# Nanobody mutations at the interface with a HicB-like antitoxin

The target was a HicB-like antitoxin domain-containing protein.

Target sequence: MRKIKITAELIPAEEGGYVVYCPELDITTEGETIAEAIEMLKDAAKGYIEVVGIENIPHFSEKIVKEELELVVNG

Starting nanobody, numbered sequentially rather than by an antibody scheme: AVQLQASGGGFVQPGGSLRLSCAASGFTSIAYAMGWFRQAPGKEREFVSSILNVSGRTNYADSVKGRFTISRDNSKNTVYLQMNSLRAEDTATYYCAKSDIYTSRRRYDYWGQGTQVTVSS

The two are predicted to dock like this:
């Protein structure tokens, strides 16, 4: 039994609810609430990792770099 | 390209059973959902059932709970809908659908051509 970290990037959907992307696994899930969307991600991620094995997932151990960019736009 | 081939529809008497099949090809995502929807003439398409490819968790519309069972064969990329205790109101075109998003009821992007189920005396 082992603890692992993954990232959940949540984006509100125009039709309601949330879309969630996990960059470590390239998995997308969705739910009506944040909690549901995260639960769906955990369900997919746990099952996938248990079948494939972390050592067989490309770039899983690489640190995700996050950057915010400021743009000047016409508007 | 994702392709969905649905089959197994037919004509059946009330109380009867049918088993629908949907074979998928062109798989594009690690975690996805497949499901069945139906549409009767003059009505909106409605959700029937779904199954998640990773966990096998299922979901059903209230109108079909206890009568319909969705299942899968991941080795053949095929889902099935076992329909028991069929009623006249189950008459519709049944559509197989797939989502590249791990979802239960909505955001299905790929649709098969449909298979007709007619329940009549």
């Amino acid at each position: 039994m082992r603890k692992i970290k993954i990232t959940a990037e949540l984006i509100p959907a125009e039709e309601g609810g949330y879309v969630v992307y996990c960059p470590e696994l390239d998995i997308t899930t969705e739910g009506e609430t944040i909690a549901e969307a995260i639960e769906m991600l955990k369900d997919a991620a746990k099952g996938y990792i248990e079948v494939v094995g972390i050592e067989n997932i490309p770039h899983f151990s690489e640190k995700i770099v996050k950057e915010e960019l400021e743009l000047v736009v016409n508007g | 390209a994702v392709q969905l081939q649905a089959s197994g529809g037919g004509f059946v008497q009330p109380g009867g059973s049918l088993r629908l099949s949907c074979a998928a090809s062109g798989f594009t995502s690690i975690a996805y959902a497949m499901g069945w929807f139906r549409q009767a003439p003059g009505k909106e398409r409605e959700f029937v059932s779904s199954i998640l490819n990773v966990s096998g968790r299922t979901n059903y519309a209230d109108s079909v709970k206890g009568r319909f069972t969705i299942s899968r064969d991941n080795s053949k990329n095929t889902v099935y809908l076992q329909m028991n205790s069929l009623r006249a109101e189950d008459t519709a075109t049944y559509y197989c659908a797939k989502s590249d998003i791990y979802t239960s009821r909505r955001r299905y992007d790929y649709w098969g051509q449909g298979t007709q189920v007619t329940v009549s005396s």

All structures and outcomes were computed predictions, and none was measured in an assay.

## Trial 1: V54L

Binder V54, in CDR2, lay against the target's helical residues A44 and G47. The V54L variant was predicted to bind better and became the working design. Leucine kept both contacts and also reached target Y48, suggesting that the longer side chain covered hydrophobic surface that valine had left exposed.

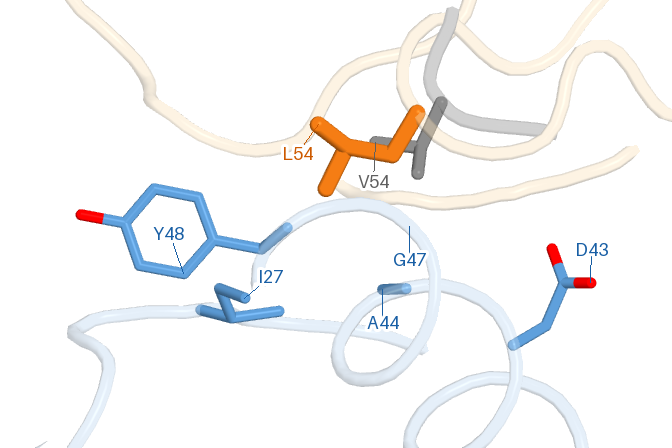
V54L beside target A44, G47 and Y48, with the old side chain in gray, the new one in orange and target residues in blue. Only one of the repeated predictions is pictured each time, with dashes for its possible hydrogen bonds; the text follows the consensus of the predictions, so the two can differ.

## Trial 2: R106H

In CDR3, R106 formed salt bridges with target E30 and E32 and a hydrogen bond to the G16 backbone. R106H left predicted binding essentially unchanged and was not adopted. Histidine made no stable contact, but binder R105 took over the bonds to G16 and E30, and binder S104 hydrogen-bonded to target E36. These neighbors may have compensated for the loss.

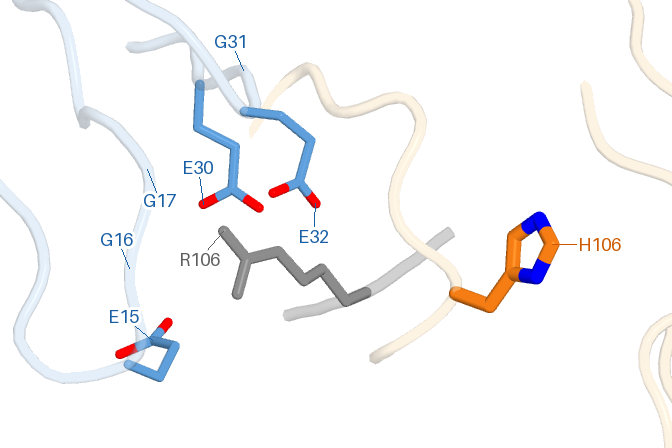
R106H near target G16, E30 and E32.

## Trial 3: S104Y

S104, in CDR3, only grazed target E30 and M40. S104Y was favorable for predicted binding and was carried forward. The tyrosine settled against M40, whose flexible, sulfur-containing side chain suits an aromatic partner. This packing probably outweighed losses elsewhere, including the salt bridge from binder R57 to target E39.

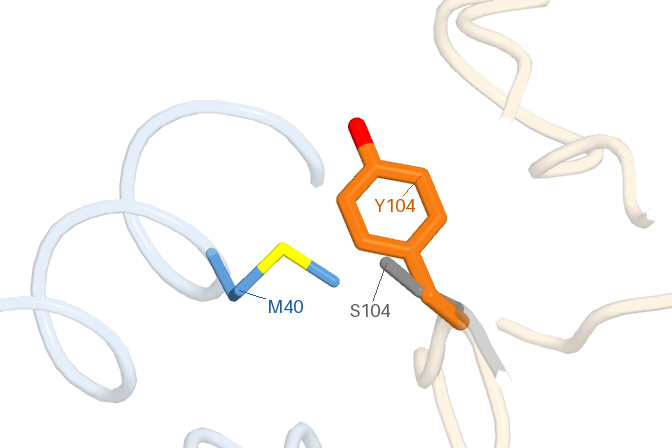
S104Y beside target M40.

## Trial 4: Y102P

Y102, in CDR3, paired its backbone with target strand residues T28 and E30. It also contacted target T29, M40, D43 and A44 and hydrogen-bonded to D43. In mutant Y102P, predicted binding was greatly diminished, and the mutation was rejected. No reliable bound structure emerged. Proline lacks both a backbone amide hydrogen and an aromatic ring, so it likely disrupted strand pairing and packing together.

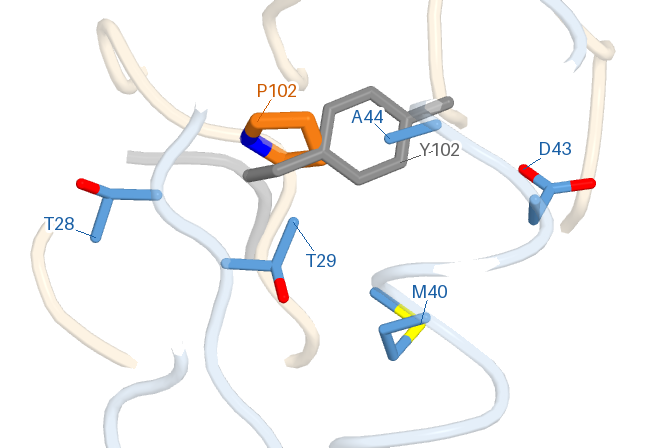
Y102P with target T28, T29, M40, D43 and A44.

## Trial 5: L54A, Y104F, R106Q and R107L

Binder L54 contacted target A44, G47 and Y48. In CDR3, Y104 met target M40, R106 engaged G16, E30 and E32, and R107 skimmed A13 and V19. The combination of L54A, Y104F, R106Q and R107L was predicted to bind much more loosely than the working design and was discarded.

Alanine fell short of Y48, the other new residues made no persistent contacts, and binder Y102 lost its backbone bond to target E30. Reduced packing and weaker strand pairing may both have contributed, but no single mutation could be blamed.

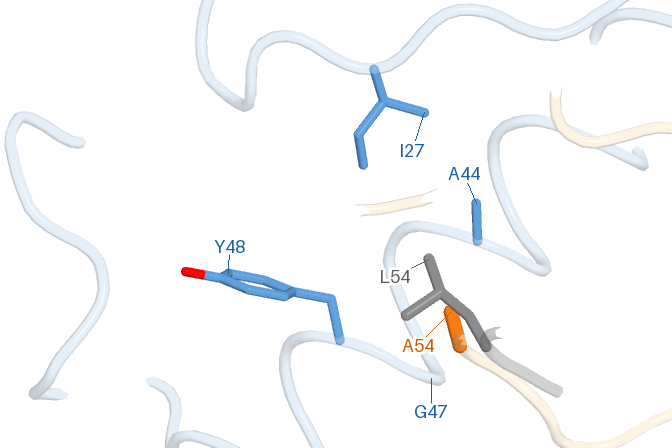
L54A with target I27, A44, G47 and Y48.

## Trial 6: A31G, S55M, I101E and R106A

Binder A31 (CDR1) touched target I27, S55 (CDR2) hydrogen-bonded to target D43, and I101 (CDR3) rested on target T28. Binder R106 held target G16, E30 and E32. Together, A31G, S55M, I101E and R106A sharply reduced the modelled affinity and were not kept. The binder could not be placed with confidence. Adding a negative charge while removing a positive one near an acidic surface was a plausible cause, although the mutations' effects were not separable.

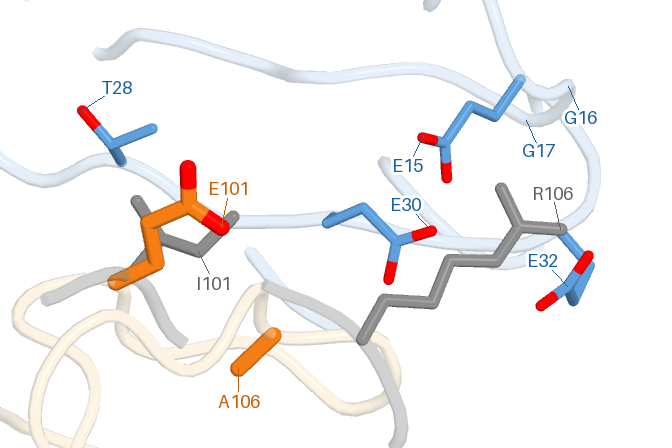
R106A and I101E, laid onto the earlier design's pose, near target G16, T28, E30 and E32.

## Trial 7: R106K

Binder R106 still bridged target E30 and E32 and bonded to the G16 backbone. The R106K variant showed no clear gain or loss in predicted binding, so the working design retained arginine. Lysine preserved the G16 bond, the E32 salt bridge and packing against E30, though not the E30 salt bridge. Its similar charge and flexibility probably made it an adequate substitute.

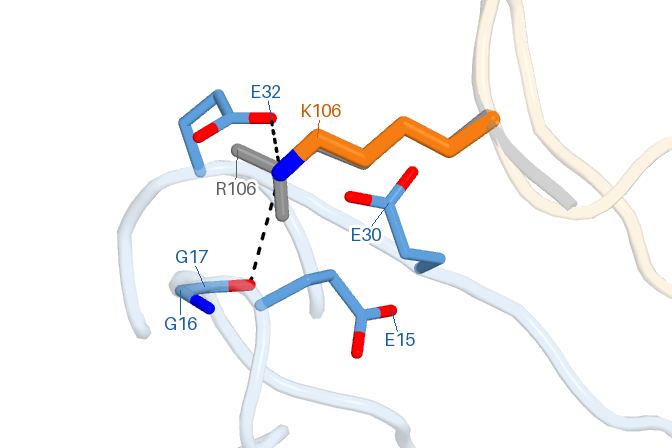
R106K near target G16, E30 and E32.

## Trial 8: I30R, L54F, I101V and T103N

I30, in CDR1, contacted target D26, I27 and Y48, while binder L54 covered target A44, G47 and Y48. In CDR3, I101 touched target T28, and T103 hydrogen-bonded to target E30. Combining I30R, L54F, I101V and T103N greatly weakened predicted binding, and the set was dropped.

Arginine hydrogen-bonded to Y48 but lost D26 and I27, and phenylalanine exchanged A44 for target V51. Valine spanned target T28 to E30, while asparagine touched E30 without the hydrogen bond. Losing that bond or placing a charge on a hydrophobic patch could have been costly, but neither was isolated here.

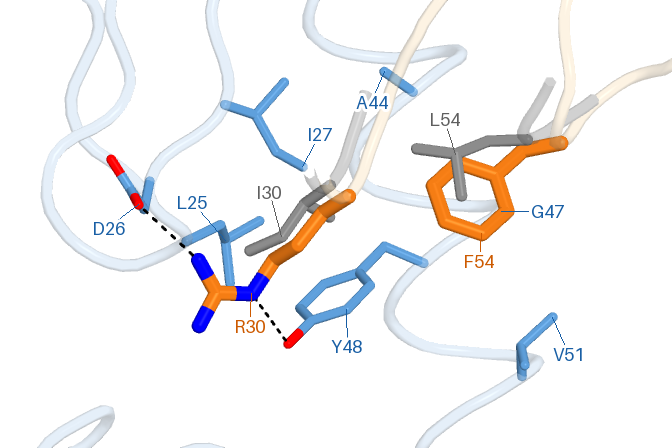
L54F and I30R with target D26, I27, A44, G47, Y48 and V51.

## Trial 9: A31V, I101V, R106K and R107Y

Binder A31 and I101 touched target I27 and T28, respectively. Binder R106 engaged target G16, E30 and E32, whereas R107 only brushed target A13 and V19. A31V, I101V, R106K and R107Y were jointly favorable for predicted binding, and all entered the working design.

V31 added target Y48, V101 added target T29, Y107 lay against target V19 and E30, and K106 retained arginine's polar contacts. Binder I30 shifted from target D26 and I27 toward V51. Because R106K alone had been neutral, the gain probably came from the added packing, although it could not be assigned to one residue.

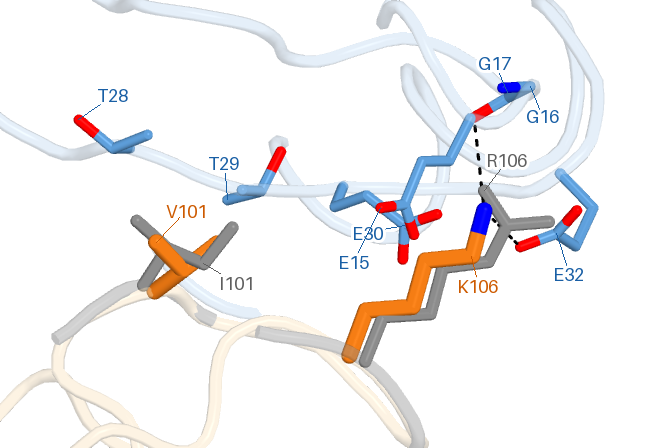
R106K and I101V with target G16, T28, T29, E30 and E32.

## Trial 10: I30N

Binder I30 now rested on the target's helical residues Y48 and V51. Mutant I30N showed diminished binding in the prediction and was set aside. Asparagine formed no lasting contact, presumably because its polar amide was a poor match for this hydrophobic patch.

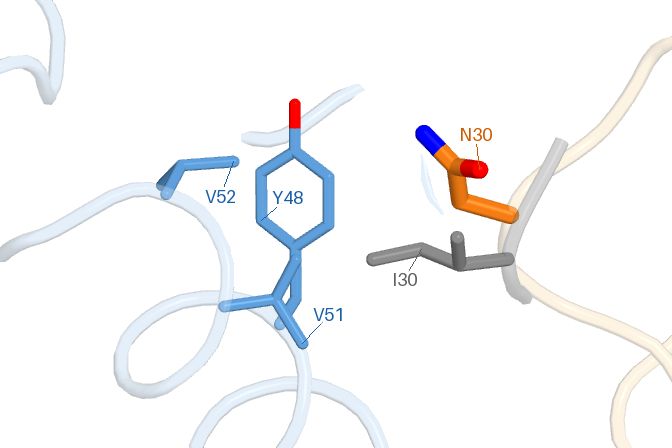
I30N beside target Y48, V51 and V52.

## Trial 11: L52A

L52, in CDR2, packed against target M40. L52A was flagged by the prediction as far looser than the working design and was rejected. The complex was too uncertain for contacts to be read, but a methyl group was probably too short to replace leucine against the methionine.

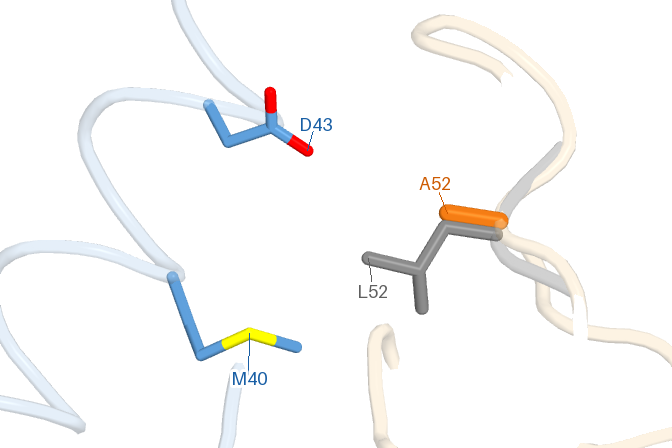
L52A near target M40 and D43.

## Trial 12: V31M

Binder V31 sat against target I27 and Y48. In the modelled complex, V31M was a strongly affinity-reducing change, so valine stayed. Methionine kept both contacts and added target A44, so the contacts did not explain the loss. The longer side chain may have crowded the site.

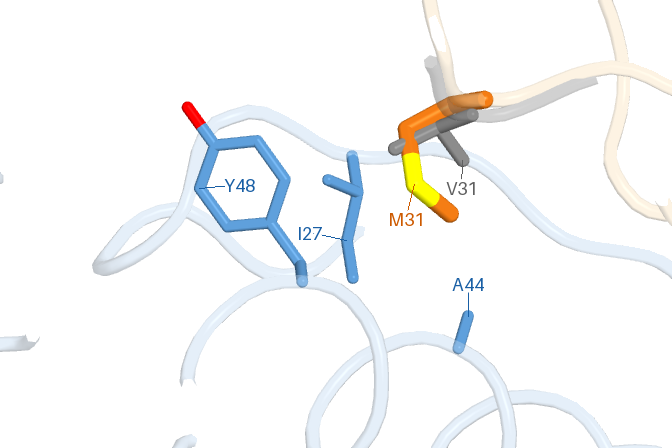
V31M with target I27, A44 and Y48.

## Trial 13: T103Y

Binder T103 hydrogen-bonded to target E30. The T103Y variant was predicted to bind far worse and was dropped. Tyrosine touched target E30, G31, E36 and M40 and hydrogen-bonded to E36. However, binder Y102 lost its backbone bond to E30, K106 its salt bridge to E30, and Y107 its contact with target V19. The bulky ring apparently gained its contacts at the expense of more valuable ones along CDR3.

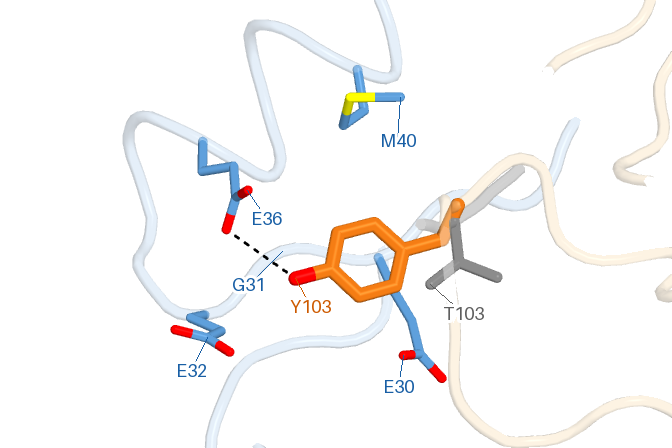
T103Y among target E30, G31, E36 and M40.

## Trial 14: L52R

Binder L52 provided a nonpolar partner for target M40. L52R severely weakened computed binding and was not retained. No dependable binding geometry was found. Although target D43 offered a negative charge nearby, the long, charged arginine probably could not reproduce leucine's fit against M40.

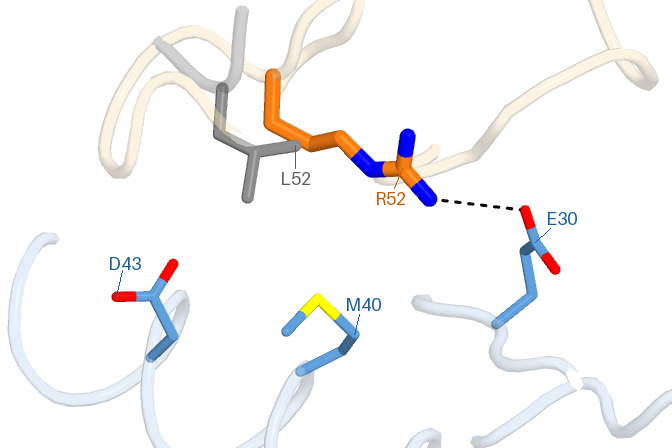
L52R near target E30, M40 and D43.

## Trial 15: V101Y

Binder V101 lay along target strand residues T28 and T29. V101Y was unfavorable for predicted binding, and the working design kept valine. Tyrosine retained T28 and reached target V19 but lost T29. A compact, beta-branched residue may better support the adjacent strand pairing by binder Y102.

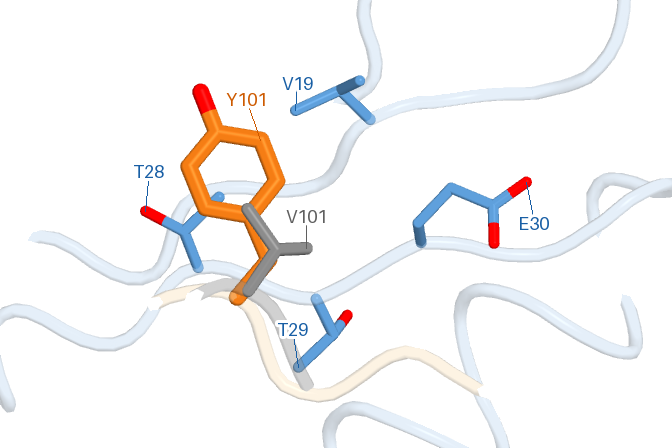
V101Y with target V19, T28, T29 and E30.

## Trial 16: L52V, S55Y, Y104A and Y107L

Binder L52 and Y104 both contacted target M40, S55 bonded to target D43, and Y107 covered target V19 and E30. In the mutant carrying L52V, S55Y, Y104A and Y107L, predicted binding was greatly diminished, and none was adopted.

Y55 lay on target D43, K46 and G47 and hydrogen-bonded to E50. However, V52 and A104 hardly reached M40, L107 lost V19, and binder L54 lost target Y48. Uncovering M40 was a plausible contributor, consistent with the earlier single mutations at positions 52 and 104.

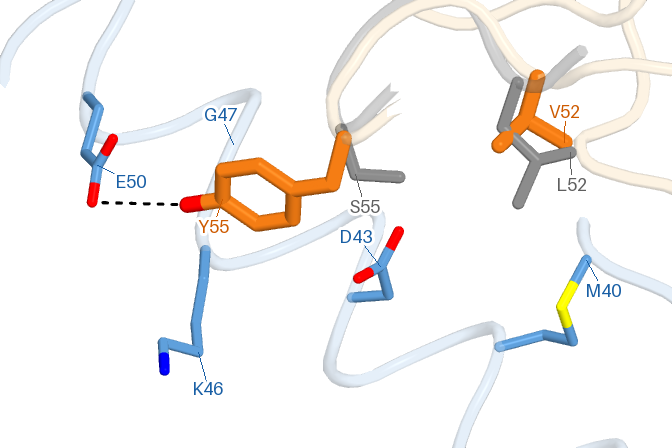
S55Y and L52V with target M40, D43, K46, G47 and E50.

## Trial 17: L54M, R57Y, T103R and Y107F

In CDR2, L54 contacted target A44, G47 and Y48, and R57 formed a salt bridge with target D43. In CDR3, T103 bonded to target E30, and Y107 touched target V19 and E30. The variant with L54M, R57Y, T103R and Y107F was expected to bind far more loosely than the working design and was discarded. Its placement was unreliable. Loss of the polar bonds at positions 57 and 103 may have contributed, but the cause remained unresolved.

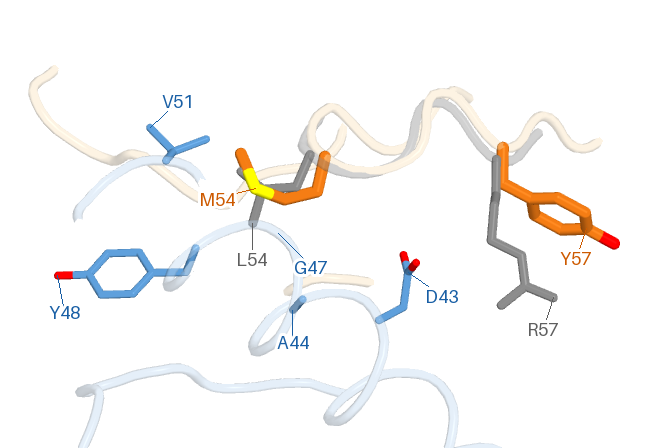
L54M and R57Y with target D43, A44, G47, Y48 and V51.

## The design with A31V, V54L, I101V, S104Y, R106K and R107Y

The best design arose in trial 9 and included the mutations from trials 1 and 3. It was predicted, with a confidently modelled interface, to bind far better than the starting nanobody.

Final sequence: AVQLQASGGGFVQPGGSLRLSCAASGFTSIVYAMGWFRQAPGKEREFVSSILNLSGRTNYADSVKGRFTISRDNSKNTVYLQMNSLRAEDTATYYCAKSDVYTYRKYYDYWGQGTQVTVSS

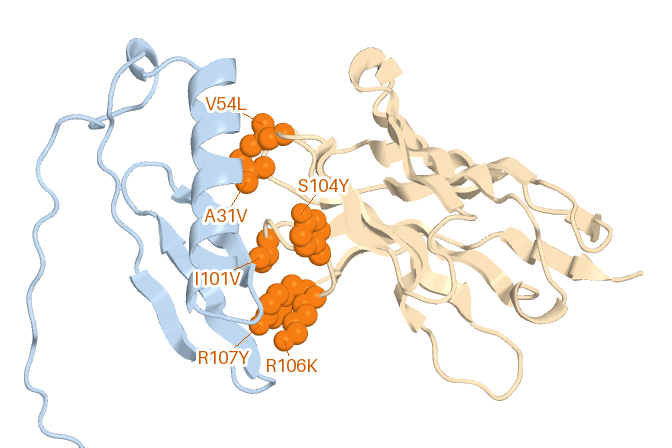
The final complex, with the target in pale blue, the binder in pale orange and side chains that differ from the start as orange spheres.

## What the predictions favored

The predictions favored a CDR3 paired with target T28 and E30 through the backbone of binder Y102, a tyrosine that also reached the target helix. Compact, beta-branched neighbors, V101 and T103, suited this arrangement.

Around that anchor, the preferred binder offered well-fitted hydrophobic side chains: L52 and Y104 on target M40, L54 on target A44, G47 and Y48, and I30 and V31 around target Y48. Binder Y107 covered target V19, and binder S55 and R57 supplied polar partners for target D43, although these positions were never mutated alone. Position 106 accepted lysine or arginine beside the target's glutamates, and even histidine when binder R105 stepped in.

The predictions argued against proline at binder position 102, a shortened or charged residue at 52, a polar residue at 30, and oversized side chains at 31, 101 or 103. Extra contacts were no guarantee of better predicted binding, particularly when the strand pairing was disturbed.